# Designing a minibinder for a FimD/PapC N-terminal domain

A phenylalanine in a short helical stretch is the landmark of this site on the FimD/PapC N-terminal domain-containing protein of Serratia fonticola. A threonine and two glutamines follow it, and nearby strands add a mix of hydrophobic and polar side chains.

Target sequence: MPGTYLVGIYLNDSLVDTRDVSFVGVNGKLQPQLTASYLGNIGVKLAAFPPLQQLPVEQPVTDLGRYIPQAGSQFDFTQQRLNLSIPQAALSNEGASAG

Starting design, a helical minibinder of 94 residues: GLSAEELRELWRALRRILQESLEEAESVDDYGERVRERFQELRASLASPGLRRAVRQNLRFFETFVDDPEQRAQFARALERARRRQRRRRRRRR

The predicted pose of the binder on its target:
Amino acid sequence: MPGTYLVGIYLNDSLVDTRDVSFVGVNGKLQPQLTASYLGNIGVKLAAFPPLQQLPVEQPVTDLGRYIPQAGSQFDFTQQRLNLSIPQAALSNEGASAG
Amino acid sequence: GLSAEELRELWRALRRILQESLEEAESVDDYGERVRERFQELRASLASPGLRRAVRQNLRFFETFVDDPEQRAQFARALERARRRQRRRRRRRR
Repeated sequence: MPGTYLVGIYLNDSLVDTRDVSFVGVNGKLQPQLTASYLGNIGVKLAAFPPLQQLPVEQPVTDLGRYIPQAGSQFDFTQQRLNLSIPQAALSNEGASAG
Repeated sequence: GLSAEELRELWRALRRILQESLEEAESVDDYGERVRERFQELRASLASPGLRRAVRQNLRFFETFVDDPEQRAQFARALERARRRQRRRRRRRR
């Protein structure tokens, strides 16, 4: 059931963005259509995951856990909330801890 | 185009309607009717064509999910959890 919908995006329970996100149905589950570039913008270490880094710029990342071990996504429709679970080791520290 | 702040405020309003309707609804069909009515009331109160369009798009999405057999089961589960919380609150008042 494809469509573009206004959602709150949560990274590990912190609201990081509010935007339209496209969803497609894959095997009865909604898959958000987020690109590797977008994931890098919210803090994912793309350089640590070459297959993710090598995806075409406009190609959606299907099944986060395939590229980032133990990562996943879940859409909670009753809260209009897209939950991204990404291990801390996969997140960039460049802006946060260097100071 | 819509500003990030306008989108965030609209998202908060839509989410509040979804949550309040979930707490009040007696069934998945009742939930769907409550959400549709409140989304339409919100849409009518907005001056911006872009905000009105966004509400309409989100209502269409919601209605498609409420009619999908797999998603209806998820909504029914959410309703049952909400009703259990409400019954516990009412028993504590006794």

All structures here, and all verdicts on whether a mutation helps, harms or preserves binding, are computed rather than measured.

At the start, the binder's helix 1 lays W11 across target L6, V7, G8, Y10, L15, T18 and Q80. Binder F61, F62 and F65 in helix 3, and F75 in helix 4, gather around the landmark, target F77. Each mutant is made from and compared with the reference, meaning the best design so far. Mutations are always in the binder.

## 1. F61Y

Predicted binding strength for the F61Y mutant is lower than for the reference. In helix 3, F61 rests against target Y5, L30, F75 and F77. Tyrosine keeps target Y5 and reaches G3 but leaves the others, while binder W11 loses its packing against target Q80 and binder N58 its hydrogen bond to it. The added hydroxyl may shift the ring and disturb its neighbours. The starting design remains the reference.

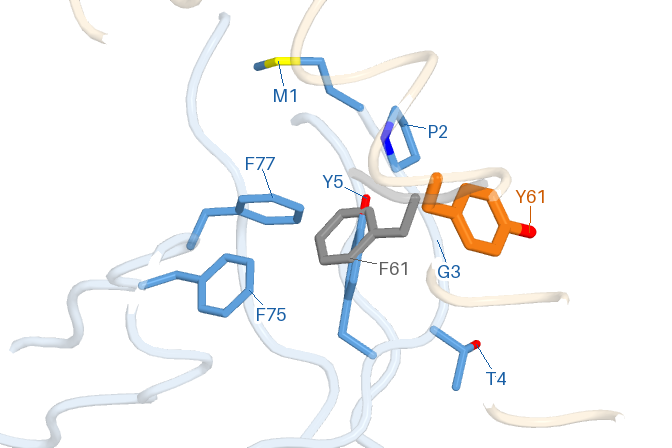
F61Y, with the old side chain in gray, the new one in orange, and target residues including G3, Y5, F75 and F77 in blue. In every panel, a dashed line is a polar contact in that particular model; a bond that most other predictions lack is treated as absent in the text.

## 2. R8Y and Q71G

For R8Y with Q71G, the computed consequence is that binding improves. In helix 1, R8 only grazes target T18, and tyrosine brushes both L15 and T18 of the target. In helix 4, glycine gives up a faint contact with target G28. An aromatic ring may suit the surface near target L15 better than a charge does, but such light contacts explain little, and neither mutation is tested alone. Both are carried forward.

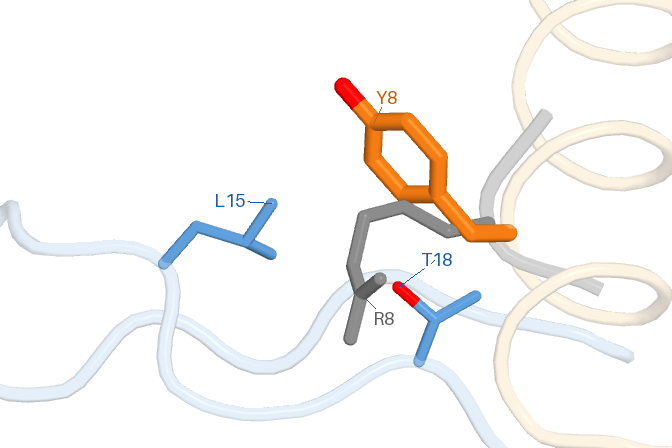
R8Y beside target L15 and T18.

## 3. W11E and F65Y

The prediction for W11E with F65Y is greatly reduced binding. The mutant cannot be placed reliably on the target, so its contacts are unknown. In the reference, W11 covers a broad strand surface and hydrogen-bonds to the backbone of target Q80, while binder F65 meets target L30 and F77. A small, charged glutamate is probably a poor substitute for the indole, though F65Y may share the blame. Neither is kept.

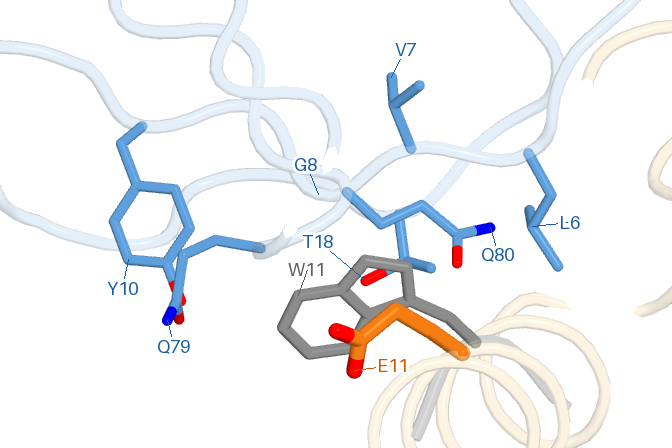
W11E laid onto the earlier design's pose, near target L6, V7, Y10, T18 and Q80.

## 4. F61E

Carrying F61E, the binder is predicted to bind much like the reference. The phenylalanine here touches target G3, Y5, F23, L30 and F77, of which glutamate retains only Y5. Binder N58 also loses its hydrogen bond to the backbone of target L6, while binder F65 gains target M1. The contacts do not explain why these losses cost so little when tyrosine does harm. The reference is unchanged.

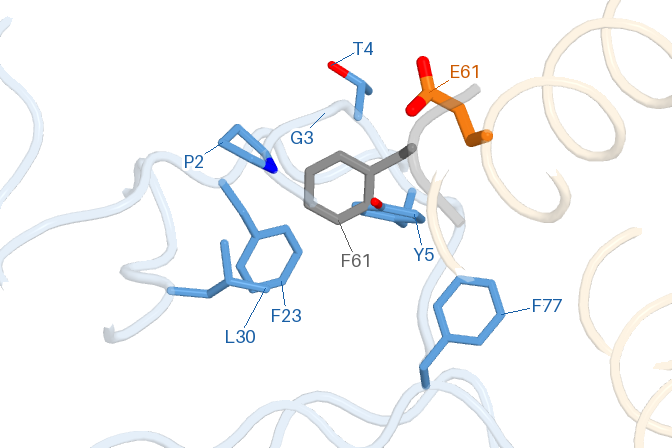
F61E among target G3, Y5, F23, L30 and F77.

## 5. L14W and E70F

Modelled affinity with L14W and E70F is far below that of the reference. Both original residues lie at the fringe of the interface. In helix 1, W14 now presses against and hydrogen-bonds to target Q80, and in helix 4, F70 reaches target L30. However, binder L7 loses its packing with target L6, as does binder W11 with target Q80. The bulky newcomers may displace better contacts than they make, and both are dropped.

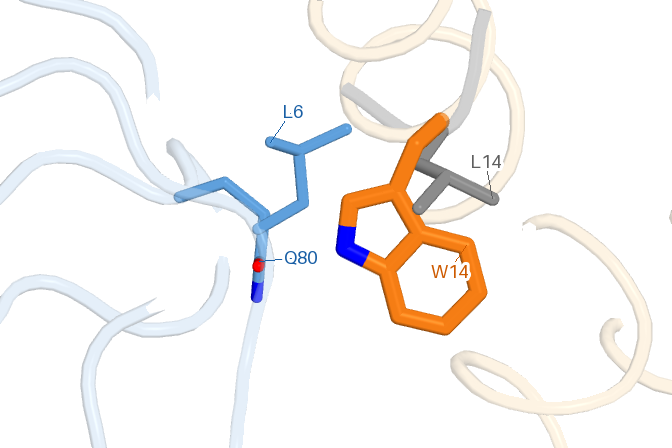
L14W next to target L6 and Q80.

## 6. W11L and F65Y

When W11L is paired with F65Y, predicted binding worsens sharply. Leucine still meets target L6, V7 and T18, but no longer G8, Y10, L15 or Q80, and it lacks the indole NH that can donate a hydrogen bond. Binder Y65 holds target F77 but loses L30. Hydrophobicity alone may be insufficient at position 11, although the pairing leaves the cause open. Neither mutation is retained.

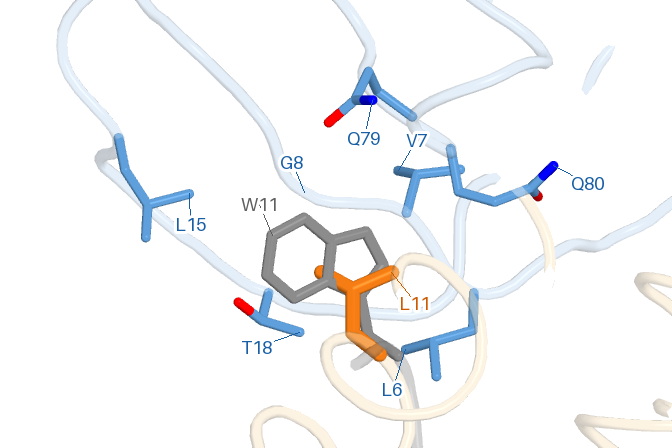
W11L against target L6, V7, G8, L15, T18 and Q80.

## 7. L14Q

The predicted call on L14Q is that it enhances binding. Like the leucine, this helix 1 glutamine only skims target L6 and Q80, and elsewhere binder F61 loses target L30. The gain belongs to this single mutation, yet the contacts do not account for it. A flexible polar side chain may simply suit the edge of the interface. Q14 joins the reference.

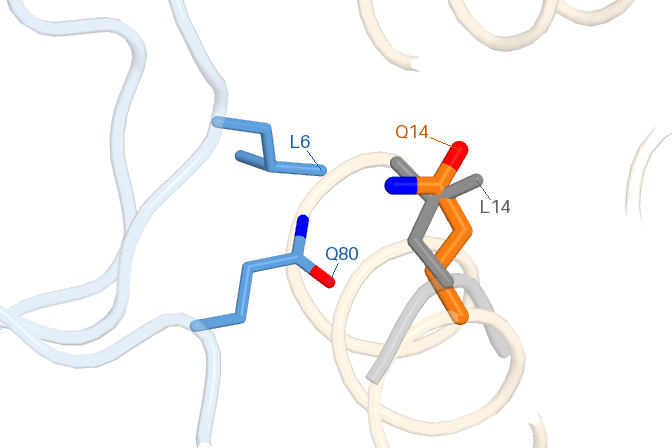
L14Q alongside target L6 and Q80.

## 8. L18N and E70A

With L18N and E70A, the binder is expected to bind worse than the reference. In helix 1, L18 sits against target T78 and Q80, whereas asparagine makes only glancing contact with these and target Y5. Binder position 70 is peripheral before and after. The loss of nonpolar packing at position 18 is thus the likelier cause, and the pair is set aside.

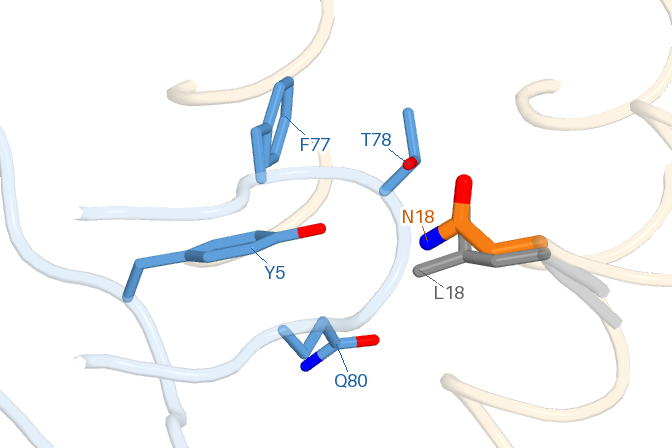
L18N near target Y5, F77, T78 and Q80.

## 9. F65Y and F75H

Computed binding strength for F65Y with F75H is much lower than for the reference. Both new rings still meet target F77, but binder Y65 loses target L30 and binder H75 loses target T78. The hydrogen bond from binder Q74 to the backbone of target F77 also disappears. More polar rings may fit this hydrophobic cluster poorly, and neither is carried forward.

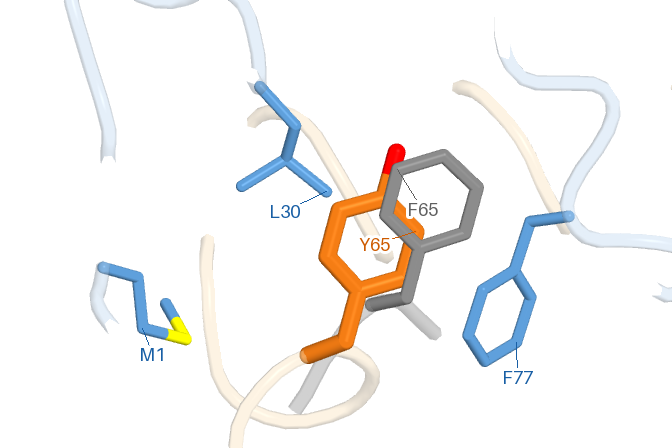
F65Y with target M1, L30 and F77.

## 10. L18V and F61L

For L18V with F61L, the modelled result is that binding worsens. The shorter valine scarcely reaches target T78 and Q80. Leucine at position 61 keeps target Y5 and finds target F75, but gives up G3, F23 and F77. Both side chains stay hydrophobic, suggesting that reach and shape matter. Since glutamate is tolerated at position 61, lost contacts there need not be the cause. The reference stands.

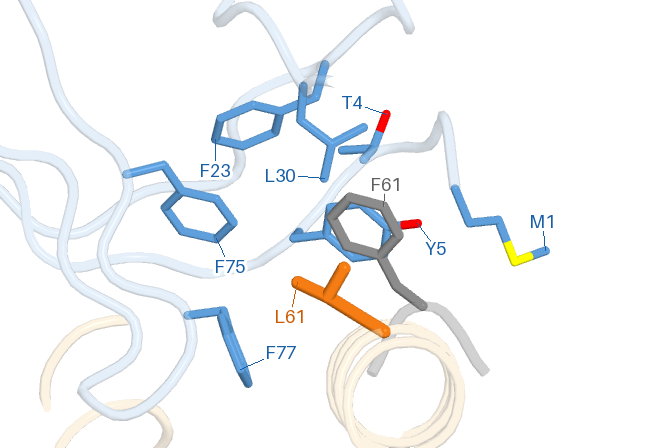
F61L among target Y5, F23, L30, F75 and F77.

## 11. F61E and F62D

Together, F61E and F62D are predicted to reduce binding severely. No dependable bound arrangement emerges for this mutant. In the reference, both helix 3 rings lean on target F77. F61E alone is neutral in an earlier reference, so suspicion falls on F62D, or on placing adjacent negative charges against an aromatic patch. Both are discarded.

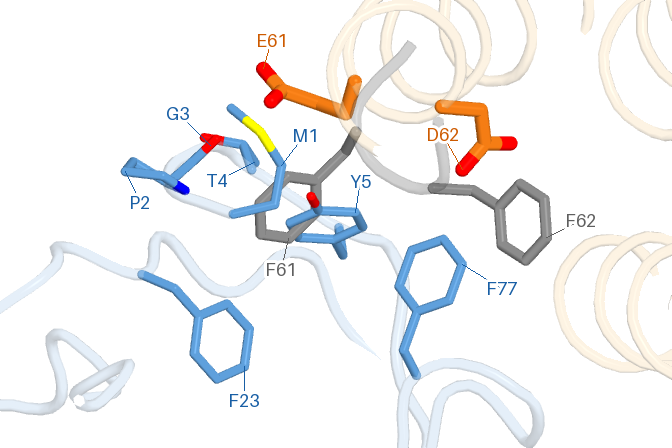
F61E and F62D with target G3, Y5, F23 and F77.

## 12. R15T and Q74K

Bearing R15T and Q74K, the binder is modelled as binding worse than the reference. In helix 1, R15 hydrogen-bonds to the side chain and backbone of target Q79, which threonine hardly reaches. In helix 4, lysine lies against target F77 without the bond that Q74 makes to its backbone. Either loss could explain the decline, as could the loosened packing of binder L18 and F62. Neither mutation is kept.

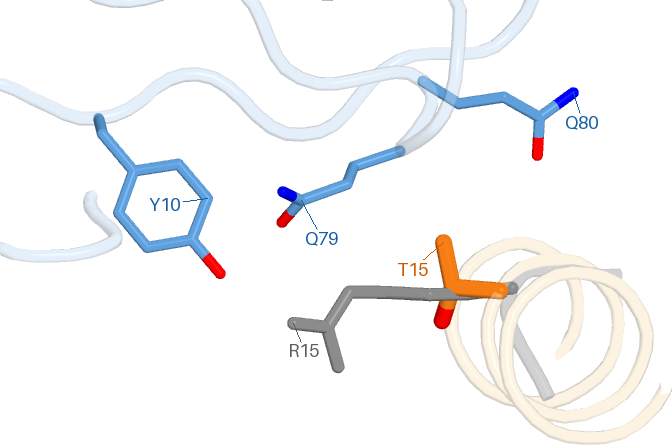
R15T beside target Y10, Q79 and Q80.

## 13. R15P and E70D

Predicted affinity for R15P with E70D is far lower than for the reference. The mutant's position on the target is uncertain, so new contacts cannot be assigned. Proline cannot make arginine's hydrogen bonds to target Q79 and may distort helix 1 a turn away from binder W11. That seems a likelier cause than shortening E70, which only brushes target K29. The reference stays.

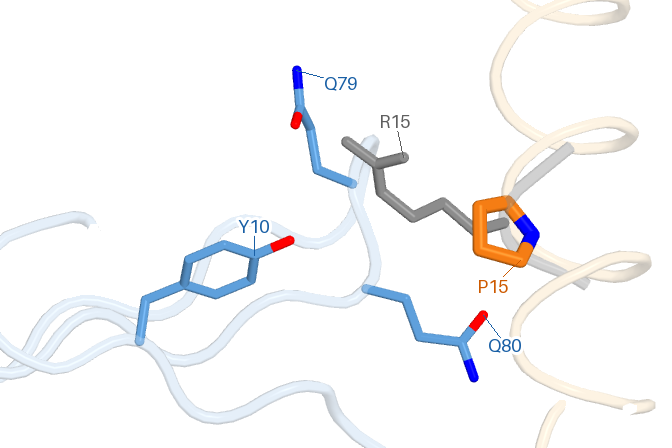
R15P laid onto the earlier design's pose, by target Y10, Q79 and Q80.

## 14. R15S and L18M

In the case of R15S with L18M, predicted binding holds about level. Serine gives up the bonds to target Q79, but its backbone hydrogen-bonds to target Q80. Methionine preserves packing with target T78 and Q80 and extends to F77. A long nonpolar side chain at position 18 may offset the missing arginine, or the arginine may be dispensable. The pair is not adopted.

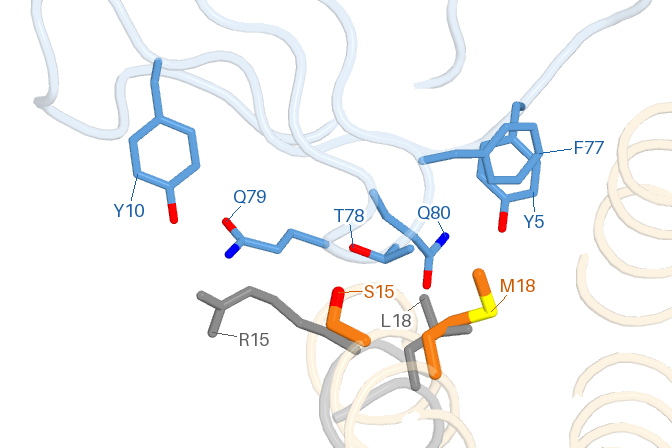
L18M and R15S near target Y10, F77, T78, Q79 and Q80.

## 15. Q57R and F75A

The prediction for Q57R with F75A is enhanced binding. In helix 3, Q57 has no lasting contact with the target, whereas arginine lies along target T4 and forms a salt bridge with target D20. In helix 4, alanine surrenders most of the packing against target F77 and T78. Meanwhile binder Y31, in helix 2, reaches target T78, and binder F61 and F65 gain target F75, though F61 leaves target F77. The charge pair, the repacking or both may be responsible. Both mutations enter the reference.

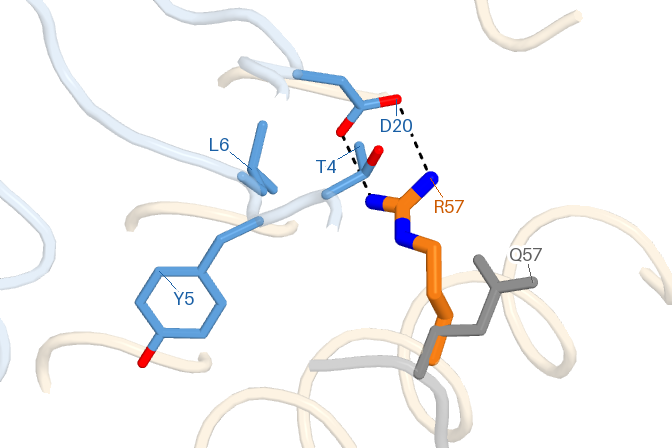
Q57R with target T4, Y5, L6 and D20.

## 16. L18F and Q74P

Carrying L18F and Q74P, the binder is expected to bind far worse than the reference. Binder F18 keeps target Q80 but loses T78, as does binder Y31. Proline removes Q74's packing against target F77 and its hydrogen bonds to the backbones of target F75 and F77. The rigid ring may fit badly, and proline may also bend helix 4. Neither is retained.

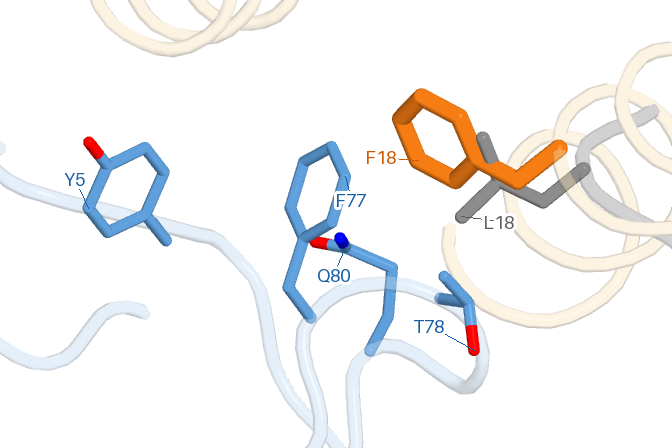
L18F beside target Y5, F77, T78 and Q80.

## 17. Y31Q and F65L

Computed affinity for Y31Q with F65L falls far short of the reference. Glutamine loses the tyrosine's contact with target T78. Leucine keeps target F77 but no longer spans to target L30 and F75. New hydrogen bonds from binder R57 and N58 apparently do not make up for the lost aromatic packing, and both mutations are dropped.

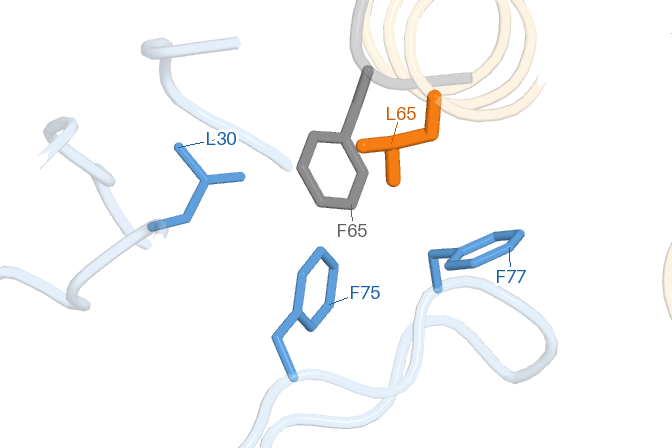
F65L facing target L30, F75 and F77.

## The final design

The best design overall is mutant 15, which carries R8Y, L14Q, Q57R, Q71G and F75A. It is predicted to bind far better than the start, and its interface is modelled with confidence.

Final sequence: GLSAEELYELWRAQRRILQESLEEAESVDDYGERVRERFQELRASLASPGLRRAVRRNLRFFETFVDDPEGRAQAARALERARRRQRRRRRRRR

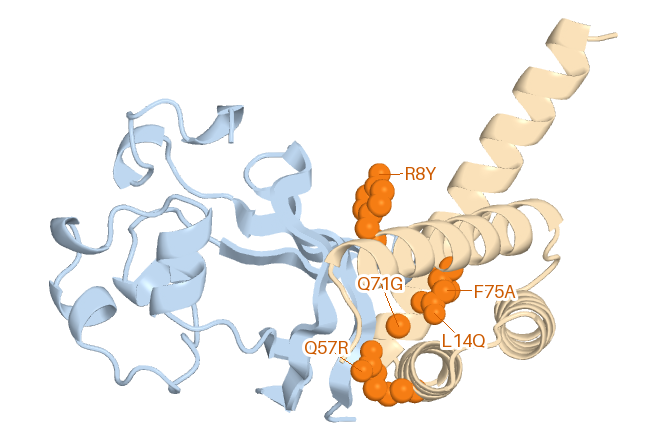
The whole final complex, with the target in pale blue, the binder in pale orange and the side chains that differ from the start as orange spheres.

## What this target wants from a binder

On helix 1, the predictions favor tryptophan at position 11, covering the target strands around L6, Y10 and T18 and bonding to the backbone of target Q80. Position 18 suits leucine, or perhaps methionine, against target T78 and Q80. Glutamine is preferred to leucine at position 14, the only gain traced to a single mutation. Binder R15 bonds to target Q79, although serine is tolerated alongside M18.

On helices 3 and 4, they favor phenylalanines at positions 62 and 65 against target F77, and glutamine at 74 to bond with the target backbone there. Arginine at 57, opposite target D20, is favored together with alanine at binder position 75, as is the pairing of binder Y8 and G71. Position 61 is less clear: glutamate does about as well as phenylalanine, while tyrosine does worse.

The predictions argue against prolines at binder positions 15 and 74, adjacent acids at 61 and 62, bulky rings at 14 and 70, asparagine, valine or phenylalanine at 18, and replacing W11 or F65. These warnings all come from paired mutations, so the share of each position remains an inference.